# Tuning a minibinder against a Bacillus UspA domain-containing protein

The target was a UspA domain-containing protein from Bacillus.

Target sequence: MRSIIVPIDGSRQSLAALRFAITIAKALGDELVLLSVHGSSQILGENMLRDAAAIAGQEGVPYRTKVRVGGNPTIEISFEANDPDVRCIVMGLRGSGSDAASGKTLGSVSQGLLQLVKCPITFVPYGD

Starting binder sequence: MSYVDEMRKWAEENGIEFHEVPEDDPSLQGVLFKGFTEKQAEFAAEAFSKKQPGVAVKAHKDMVYAALKKTDKKAAEDFLESLKEGLKQ

The two are predicted to dock like this:
Amino acid sequence: MRSIIVPIDGSRQSLAALRFAITIAKALGDELVLLSVHGSSQILGENMLRDAAAIAGQEGVPYRTKVRVGGNPTIEISFEANDPDVRCIVMGLRGSGSDAASGKTLGSVSQGLLQLVKCPITFVPYGD
Amino acid sequence: MSYVDEMRKWAEENGIEFHEVPEDDPSLQGVLFKGFTEKQAEFAAEAFSKKQPGVAVKAHKDMVYAALKKTDKKAAEDFLESLKEGLKQ
Repeated sequence: MRSIIVPIDGSRQSLAALRFAITIAKALGDELVLLSVHGSSQILGENMLRDAAAIAGQEGVPYRTKVRVGGNPTIEISFEANDPDVRCIVMGLRGSGSDAASGKTLGSVSQGLLQLVKCPITFVPYGD
Repeated sequence: MSYVDEMRKWAEENGIEFHEVPEDDPSLQGVLFKGFTEKQAEFAAEAFSKKQPGVAVKAHKDMVYAALKKTDKKAAEDFLESLKEGLKQ
């Protein structure tokens, strides 16, 4: 069983990405890896993943959750994606933080991943 | 930044991928090296952690990452030395 990594940051784009990843996972028999990289709070990271997990569970899609605190999101997502069982990353085009306020087409995490990962990446632009 | 150029040159000479990584803290320069064996990466990260215990470093599979202060040439020299030690493993 292959996996799809879904970074979750609480933004509408990350939730839109989750719903698209659910569609792919159902079609292909994949598992979701719901990943939160939170700057300071394990509890807030867990809360964000709780809601995402409930959505996946309602759809009957197998999933795992991972919370990282204080790490660089680009690096943490890259490390998770360096598993040969990963089919792809499905993520928001921009996050909820300062990247969204910058007016850039891609958030800084998304841009960093383009150089670091070898699996396909799907960017989901809605929710912003 | 001269130590970034030195790291890139060393990586190229040894067939190691080198990437500059954006950091939220503008005083930091993220660096990522890829192409080690898992044992080499773990050894390099552990060796650097002993030399610079307050500096972020992490190994994962064939990769070693550190977040180095842009002005801290000593930490950068220690990191590059640790990578060289790891390659010998």

All structures and binding effects described here were predicted by computation rather than measured.

## 1. L to I at position 32 and K to M at position 61

For this double mutant, predicted affinity fell relative to the starting binder, which remained the baseline. On the binder's second strand, L32 had rested against target I75 and L116, whereas I32 met target F79 instead. Binder loop residue K61 had hydrogen-bonded to the backbone of target N82, while M61 only packed against N82 and D83. Either change could have caused the decline.

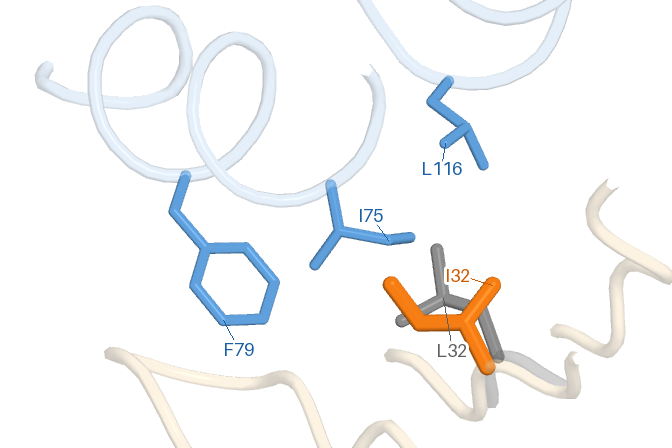
L to I at position 32 beside target I75, F79 and L116, with the old side chain in gray, the new one in orange and target residues in blue. Here and below, any dashes link polar atoms that lie close in one sampled model; only those that persist from model to model count as bonds in the text.

## 2. E to L at position 23 and K to H at position 61

This mutant was predicted to bind far more weakly than the baseline and was dropped. Both binder loop residues had made hydrogen bonds, E23 to target N72 and K61 to the backbone of target N82. The mutant could not be placed reliably on the target, so its contacts were unknown. A leucine side chain cannot hydrogen-bond, which may have contributed.

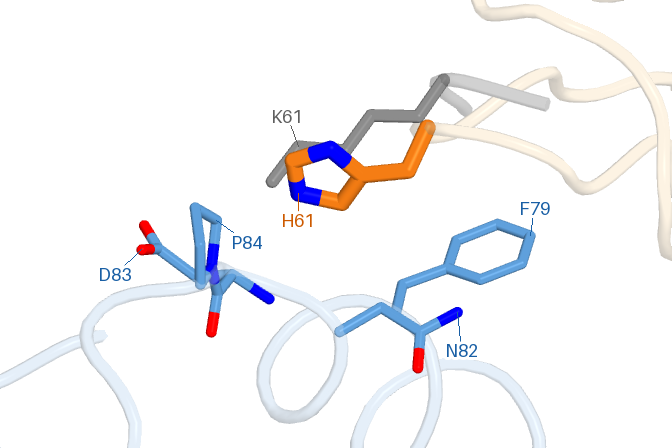
K to H at position 61, with target F79, N82, D83 and P84.

## 3. E to N at position 23

Against the baseline, predicted binding was weaker, so the binder kept E23 and its hydrogen bond to target N72. No dependable structure emerged for the mutant complex. Asparagine can also hydrogen-bond, but it is shorter and neutral, suggesting that glutamate's reach or charge mattered.

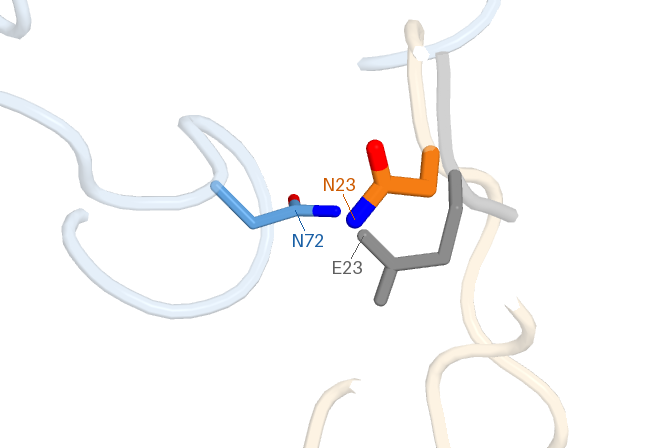
E to N at position 23, with target N72.

## 4. P to Y at position 22 and T to S at position 71

Predicted affinity rose for this mutant, and it became the baseline. Binder Y22 preserved the backbone hydrogen bond that proline had made to target N72 and added packing against target S108. Binder position 71, in another loop, had no consistent target contact as threonine or serine. The reach of the aromatic ring was thus the likelier explanation, although the substitutions were not tested separately.

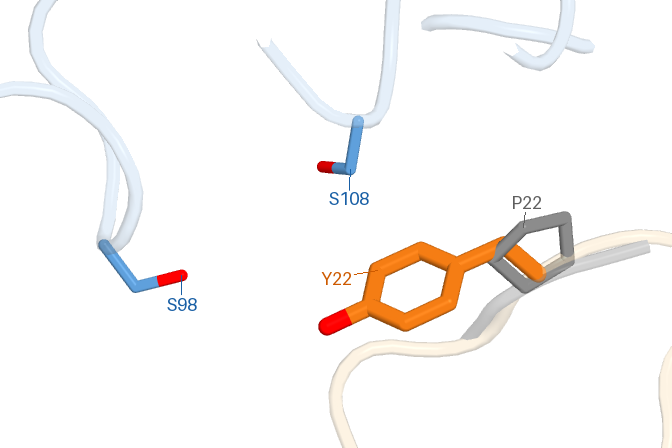
P to Y at position 22, with target S98 and S108.

## 5. L to F at position 32

This mutant was predicted to bind far more tightly than the baseline. Like leucine, binder F32 lay against I75 and L116, hydrophobic residues on target helices. Elsewhere, binder H19 gained packing against target Q115, while binder K58 gained a hydrogen bond to the backbone of target V69 and packing against target E76.

The larger, flat ring plausibly filled the hydrophobic patch better and helped seat the neighboring strands. The new baseline carried Y22, F32 and S71.

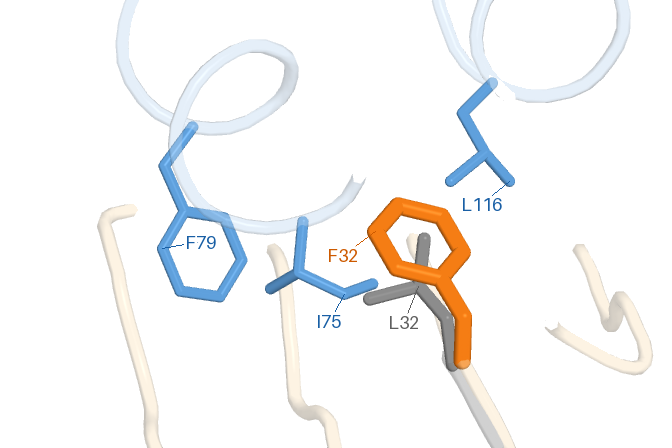
L to F at position 32, with target I75, F79 and L116.

## 6. W to F at position 10 and D to A at position 24

Mutant and baseline were roughly equivalent in predicted binding, and neither substitution was kept. Position 10 in the binder's first helix and position 24 in a loop lacked lasting target contacts before and after, which probably explained their tolerance of smaller side chains.

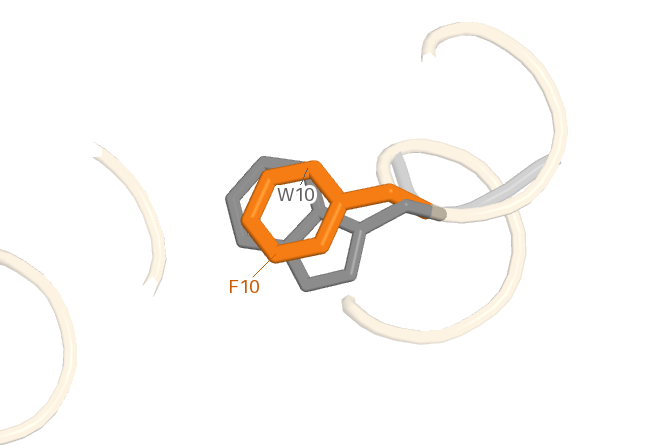
W to F at position 10, with no target residue near enough to draw.

## 7. V to T at position 4 and A to E at position 56

Predicted affinity stayed about level, leaving the baseline unchanged. Position 4, in the binder's first helix, did not engage the target with either residue. On the third strand, A56 had made no stable contact, whereas E56 hydrogen-bonded to the backbone of target G71 but sat near target E76. Repulsion between the negative charges may have offset the new bond.

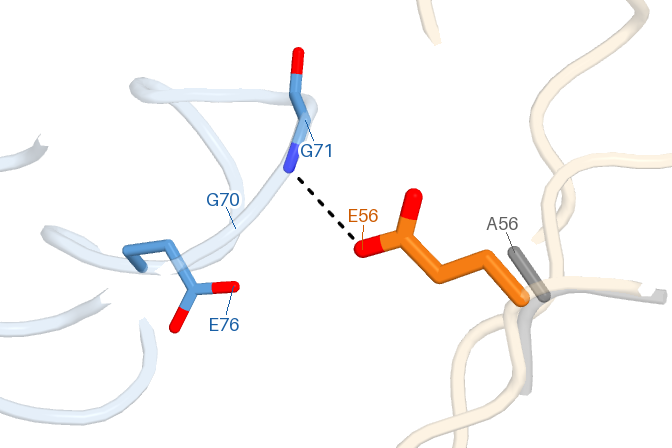
A to E at position 56, with target G70, G71 and E76.

## 8. K to P at position 61 and Y to S at position 65

The double mutant was predicted to bind much more weakly and was discarded. In the baseline, binder K61 now formed a salt bridge with target D83, and binder Y65, on the fourth strand, leaned on target I75. The mutant's placement was uncertain. Proline removed a charge and constrained the loop, while serine removed a broad packing surface, so either could have been costly.

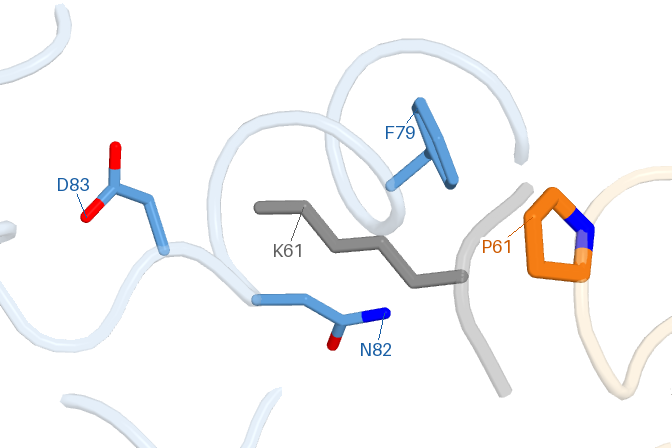
K to P at position 61, with target F79, N82 and D83.

## 9. A to E at position 56

On its own, this substitution gave predicted binding comparable to the baseline, and A56 stayed. Where alanine had not engaged the target, binder E56 again bonded to the backbone of target G71 and approached the like charge of target E76. An added hydrogen bond apparently bought little in that electrostatic setting.

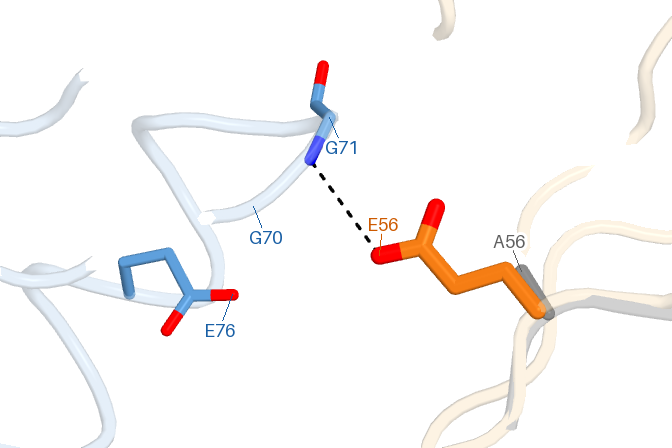
A to E at position 56 as a single substitution, with target G70, G71 and E76.

## 10. E to M at position 23

Predicted affinity fell sharply for this mutant, and the baseline stood. Binder M23 only grazed target N72, to which glutamate had hydrogen-bonded. Binder Y22 also lost its backbone bond to N72, and binder K58 lost its bond to the backbone of target V69 and its proximity to target R68. These wider losses suggested that E23 helped position the binder in a way a nonpolar chain of similar length could not.

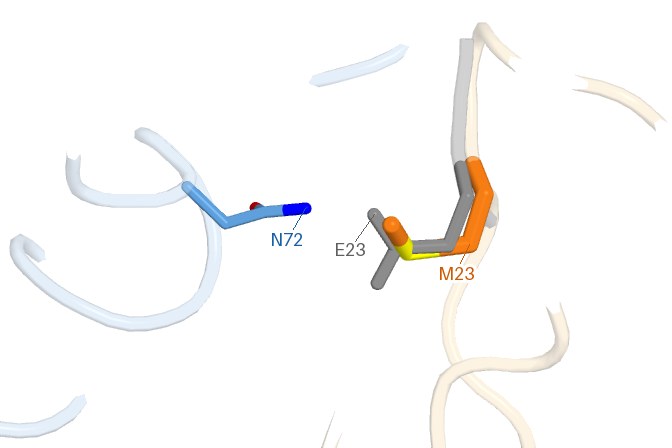
E to M at position 23, with target N72.

## 11. E to R at position 17 and E to R at position 23

This mutant was predicted to bind far less tightly than the baseline and was set aside. Binder E17, on the first strand, had formed a salt bridge with target K118, and binder E23 had bonded to target N72. The new contacts could not be established. Arginine at position 17 might have repelled K118, but replacing E23 had already proved harmful alone, so the blame could not be divided.

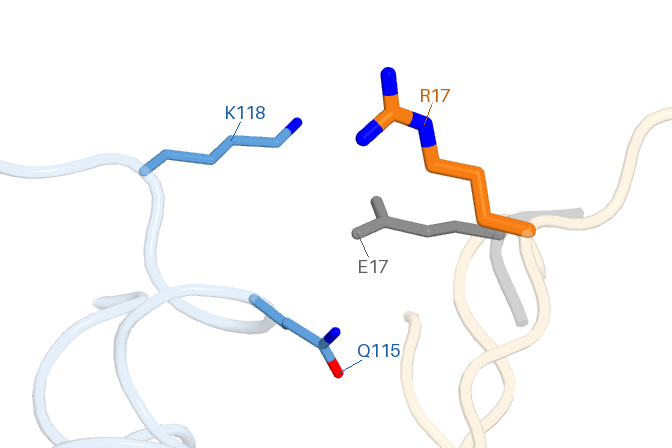
E to R at position 17, with target Q115 and K118.

## 12. H to F at position 19

Compared with the baseline, modelled binding was weaker, and H19 was retained. This residue on the binder's first strand had packed against target Q115 and L116 and hydrogen-bonded to the Q115 backbone. Phenylalanine kept the packing but, lacking ring nitrogens, lost the bond. The site seemed to reward a ring with a polar group.

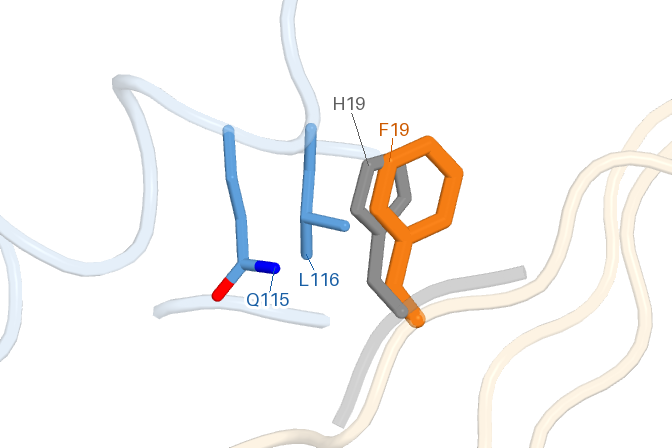
H to F at position 19, with target Q115 and L116.

## 13. H to L at position 60

For this mutant, predicted affinity dropped steeply, so the baseline was kept. On the binder's third strand, H60 had both packed against target F79 and hydrogen-bonded to its backbone, whereas L60 only packed. Binder K58 also lost its bond to target V69, its packing against E76 and its proximity to R68. The histidine's bond probably helped hold this strand against the target.

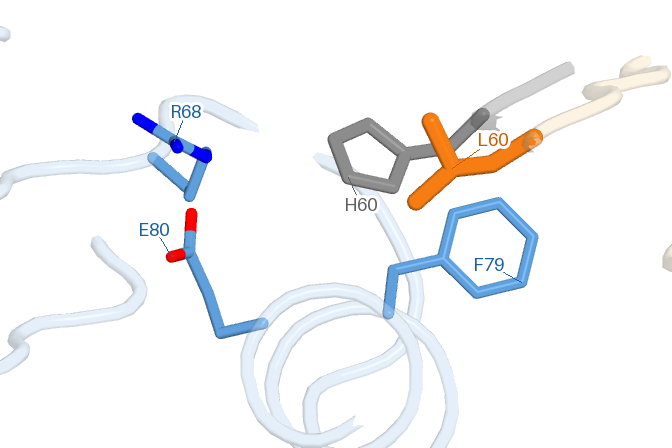
H to L at position 60, with target R68, F79 and E80.

## 14. E to K at position 23 and Y to H at position 65

The mutant was predicted to bind far more weakly than the baseline and went no further. Binder E23 had bonded to target N72, and binder Y65 had covered target I75, but the mutant complex was too uncertain to interpret. Either the charge reversal or a smaller, more polar ring beside I75 could have contributed.

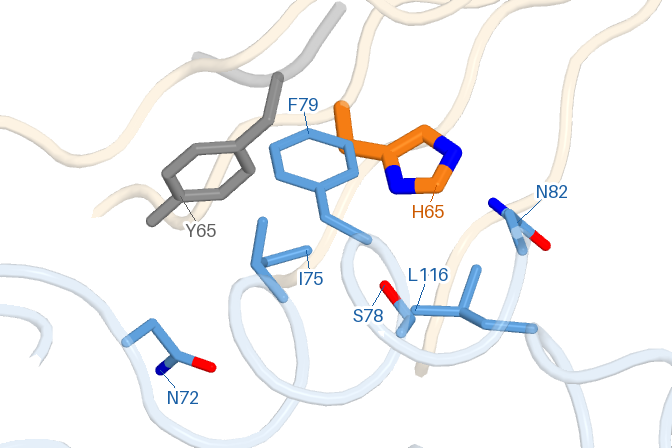
Y to H at position 65, with target N72, I75, S78, F79, N82 and L116.

## 15. K to F at position 58

Set against the baseline, predicted binding was far weaker, and lysine stayed. From the binder's third strand, K58 had formed a salt bridge with target E76, bonded to the V69 backbone and packed against E76 and F79. F58 kept only the F79 contact, and the bridge from binder K61 to target D83 also disappeared. Lysine's polar interactions apparently outweighed any repulsion from nearby target R68.

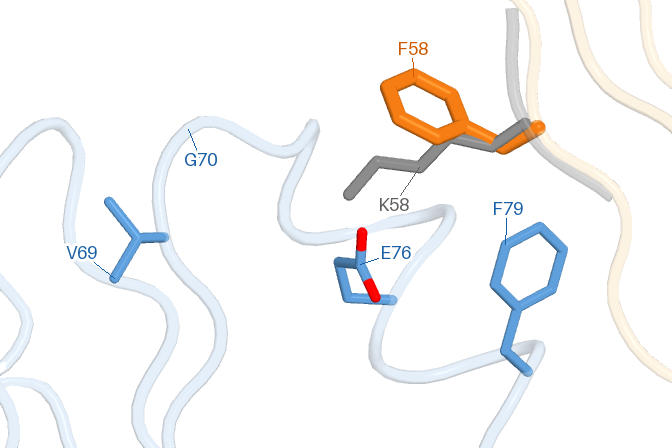
K to F at position 58, with target V69, G70, E76 and F79.

## 16. E to K at position 23 and M to H at position 63

Predicted affinity fell far below the baseline, and neither substitution was adopted. Binder M63, on the fourth strand, had nestled against target F79 and N82, while binder E23 had bonded to target N72. No trustworthy arrangement was found for the mutant. Since losing E23 might have accounted for the whole decline, the result said little about histidine at position 63.

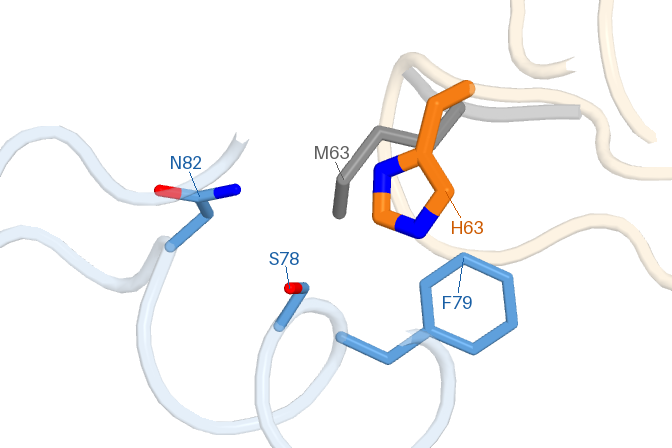
M to H at position 63, with the mutant overlaid on the baseline's pose beside target S78, F79 and N82.

## 17. Y to D at position 3

The mutant and the baseline were predicted to bind about equally, and Y3 remained. Neither side chain at this site in the binder's first helix made a persistent target contact, probably explaining why even exchanging a ring for a charge mattered little.

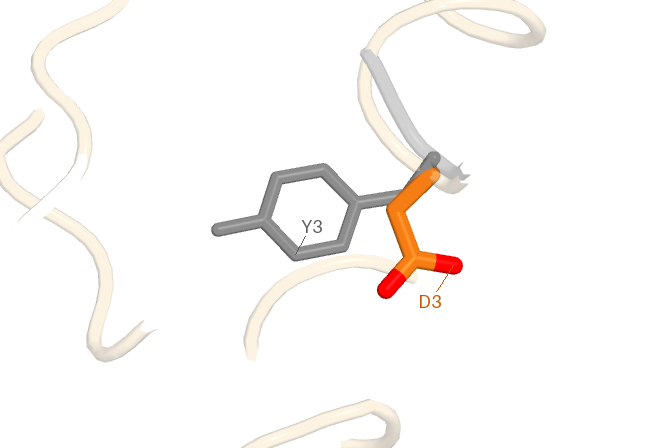
Y to D at position 3, with no target residue close enough to show.

## 18. Y to F at position 22

Predicted binding was essentially equivalent to the baseline, which kept Y22. Binder F22 preserved both the backbone hydrogen bond to target N72 and the packing against target S108. Tyrosine's hydroxyl therefore appeared dispensable, with the ring supplying the side-chain contact.

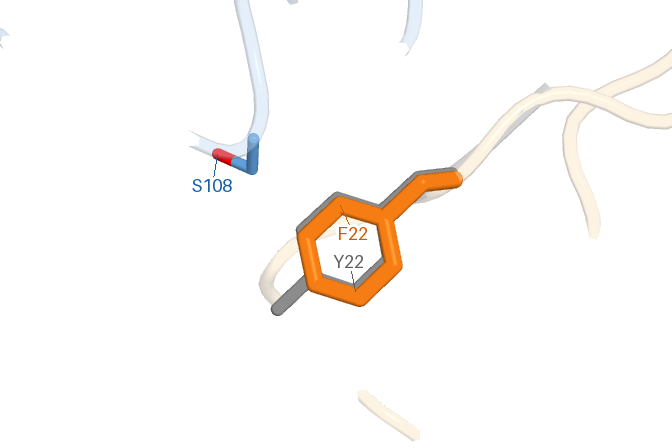
Y to F at position 22, with target S108.

## 19. F to L at position 32 and K to M at position 58

For this mutant, predicted affinity fell greatly, and the baseline held. Binder F32 had packed against target I75 and L116, whereas L32 only brushed them and F79. Binder M58 still met target F79 but lacked lysine's bonds to target E76 and V69. The salt bridges from binder E17 to target K118 and from binder K61 to target D83 vanished too. Earlier single substitutions at these positions suggested that both changes contributed.

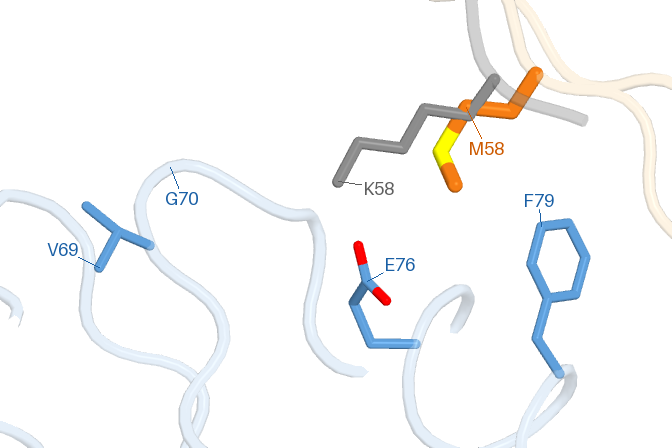
K to M at position 58, with target V69, G70, E76 and F79.

## The final design and what the target favored

The best design was mutant 5, carrying P to Y at position 22, L to F at position 32 and T to S at position 71. It was predicted to bind far more tightly than the starting binder, and its interface was modelled with confidence.

Final binder sequence: MSYVDEMRKWAEENGIEFHEVYEDDPSLQGVFFKGFTEKQAEFAAEAFSKKQPGVAVKAHKDMVYAALKKSDKKAAEDFLESLKEGLKQ

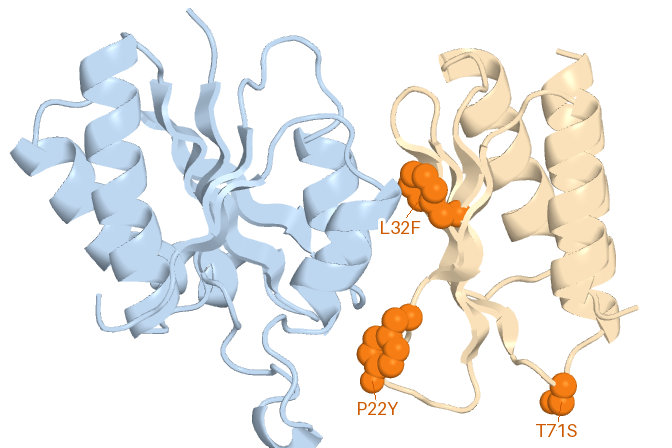
The whole final complex, with the target in pale blue, the binder in pale orange and side chains that differ from the start as orange spheres.

The predictions favored hydrophobic coverage of target I75, L116 and F79. The clearest gain came from phenylalanine at binder position 32, and either tyrosine or phenylalanine suited position 22 beside target S108. Binder V21 and Y65 also covered target I75, M63 met target F79, and K34 lay against target K118, although their individual contributions were never isolated.

Around this packing, the predictions favored specific polar side chains on the binder: glutamate at 23 for target N72, lysine at 58 for target E76 and V69, and histidines at 19 and 60 for the backbones of target Q115 and F79. Binder E17 and K61 complemented the charges of target K118 and D83, though they were changed only in double mutants.

The main thing the predictions advised against was trading the hydrogen-bonding groups at binder positions 19, 23, 58 and 60 for nonpolar ones, even where some packing survived. At position 23, even polar asparagine fell short. An acidic residue beside target E76 brought no net predicted gain, nor did the mutants that changed only residues without target contacts.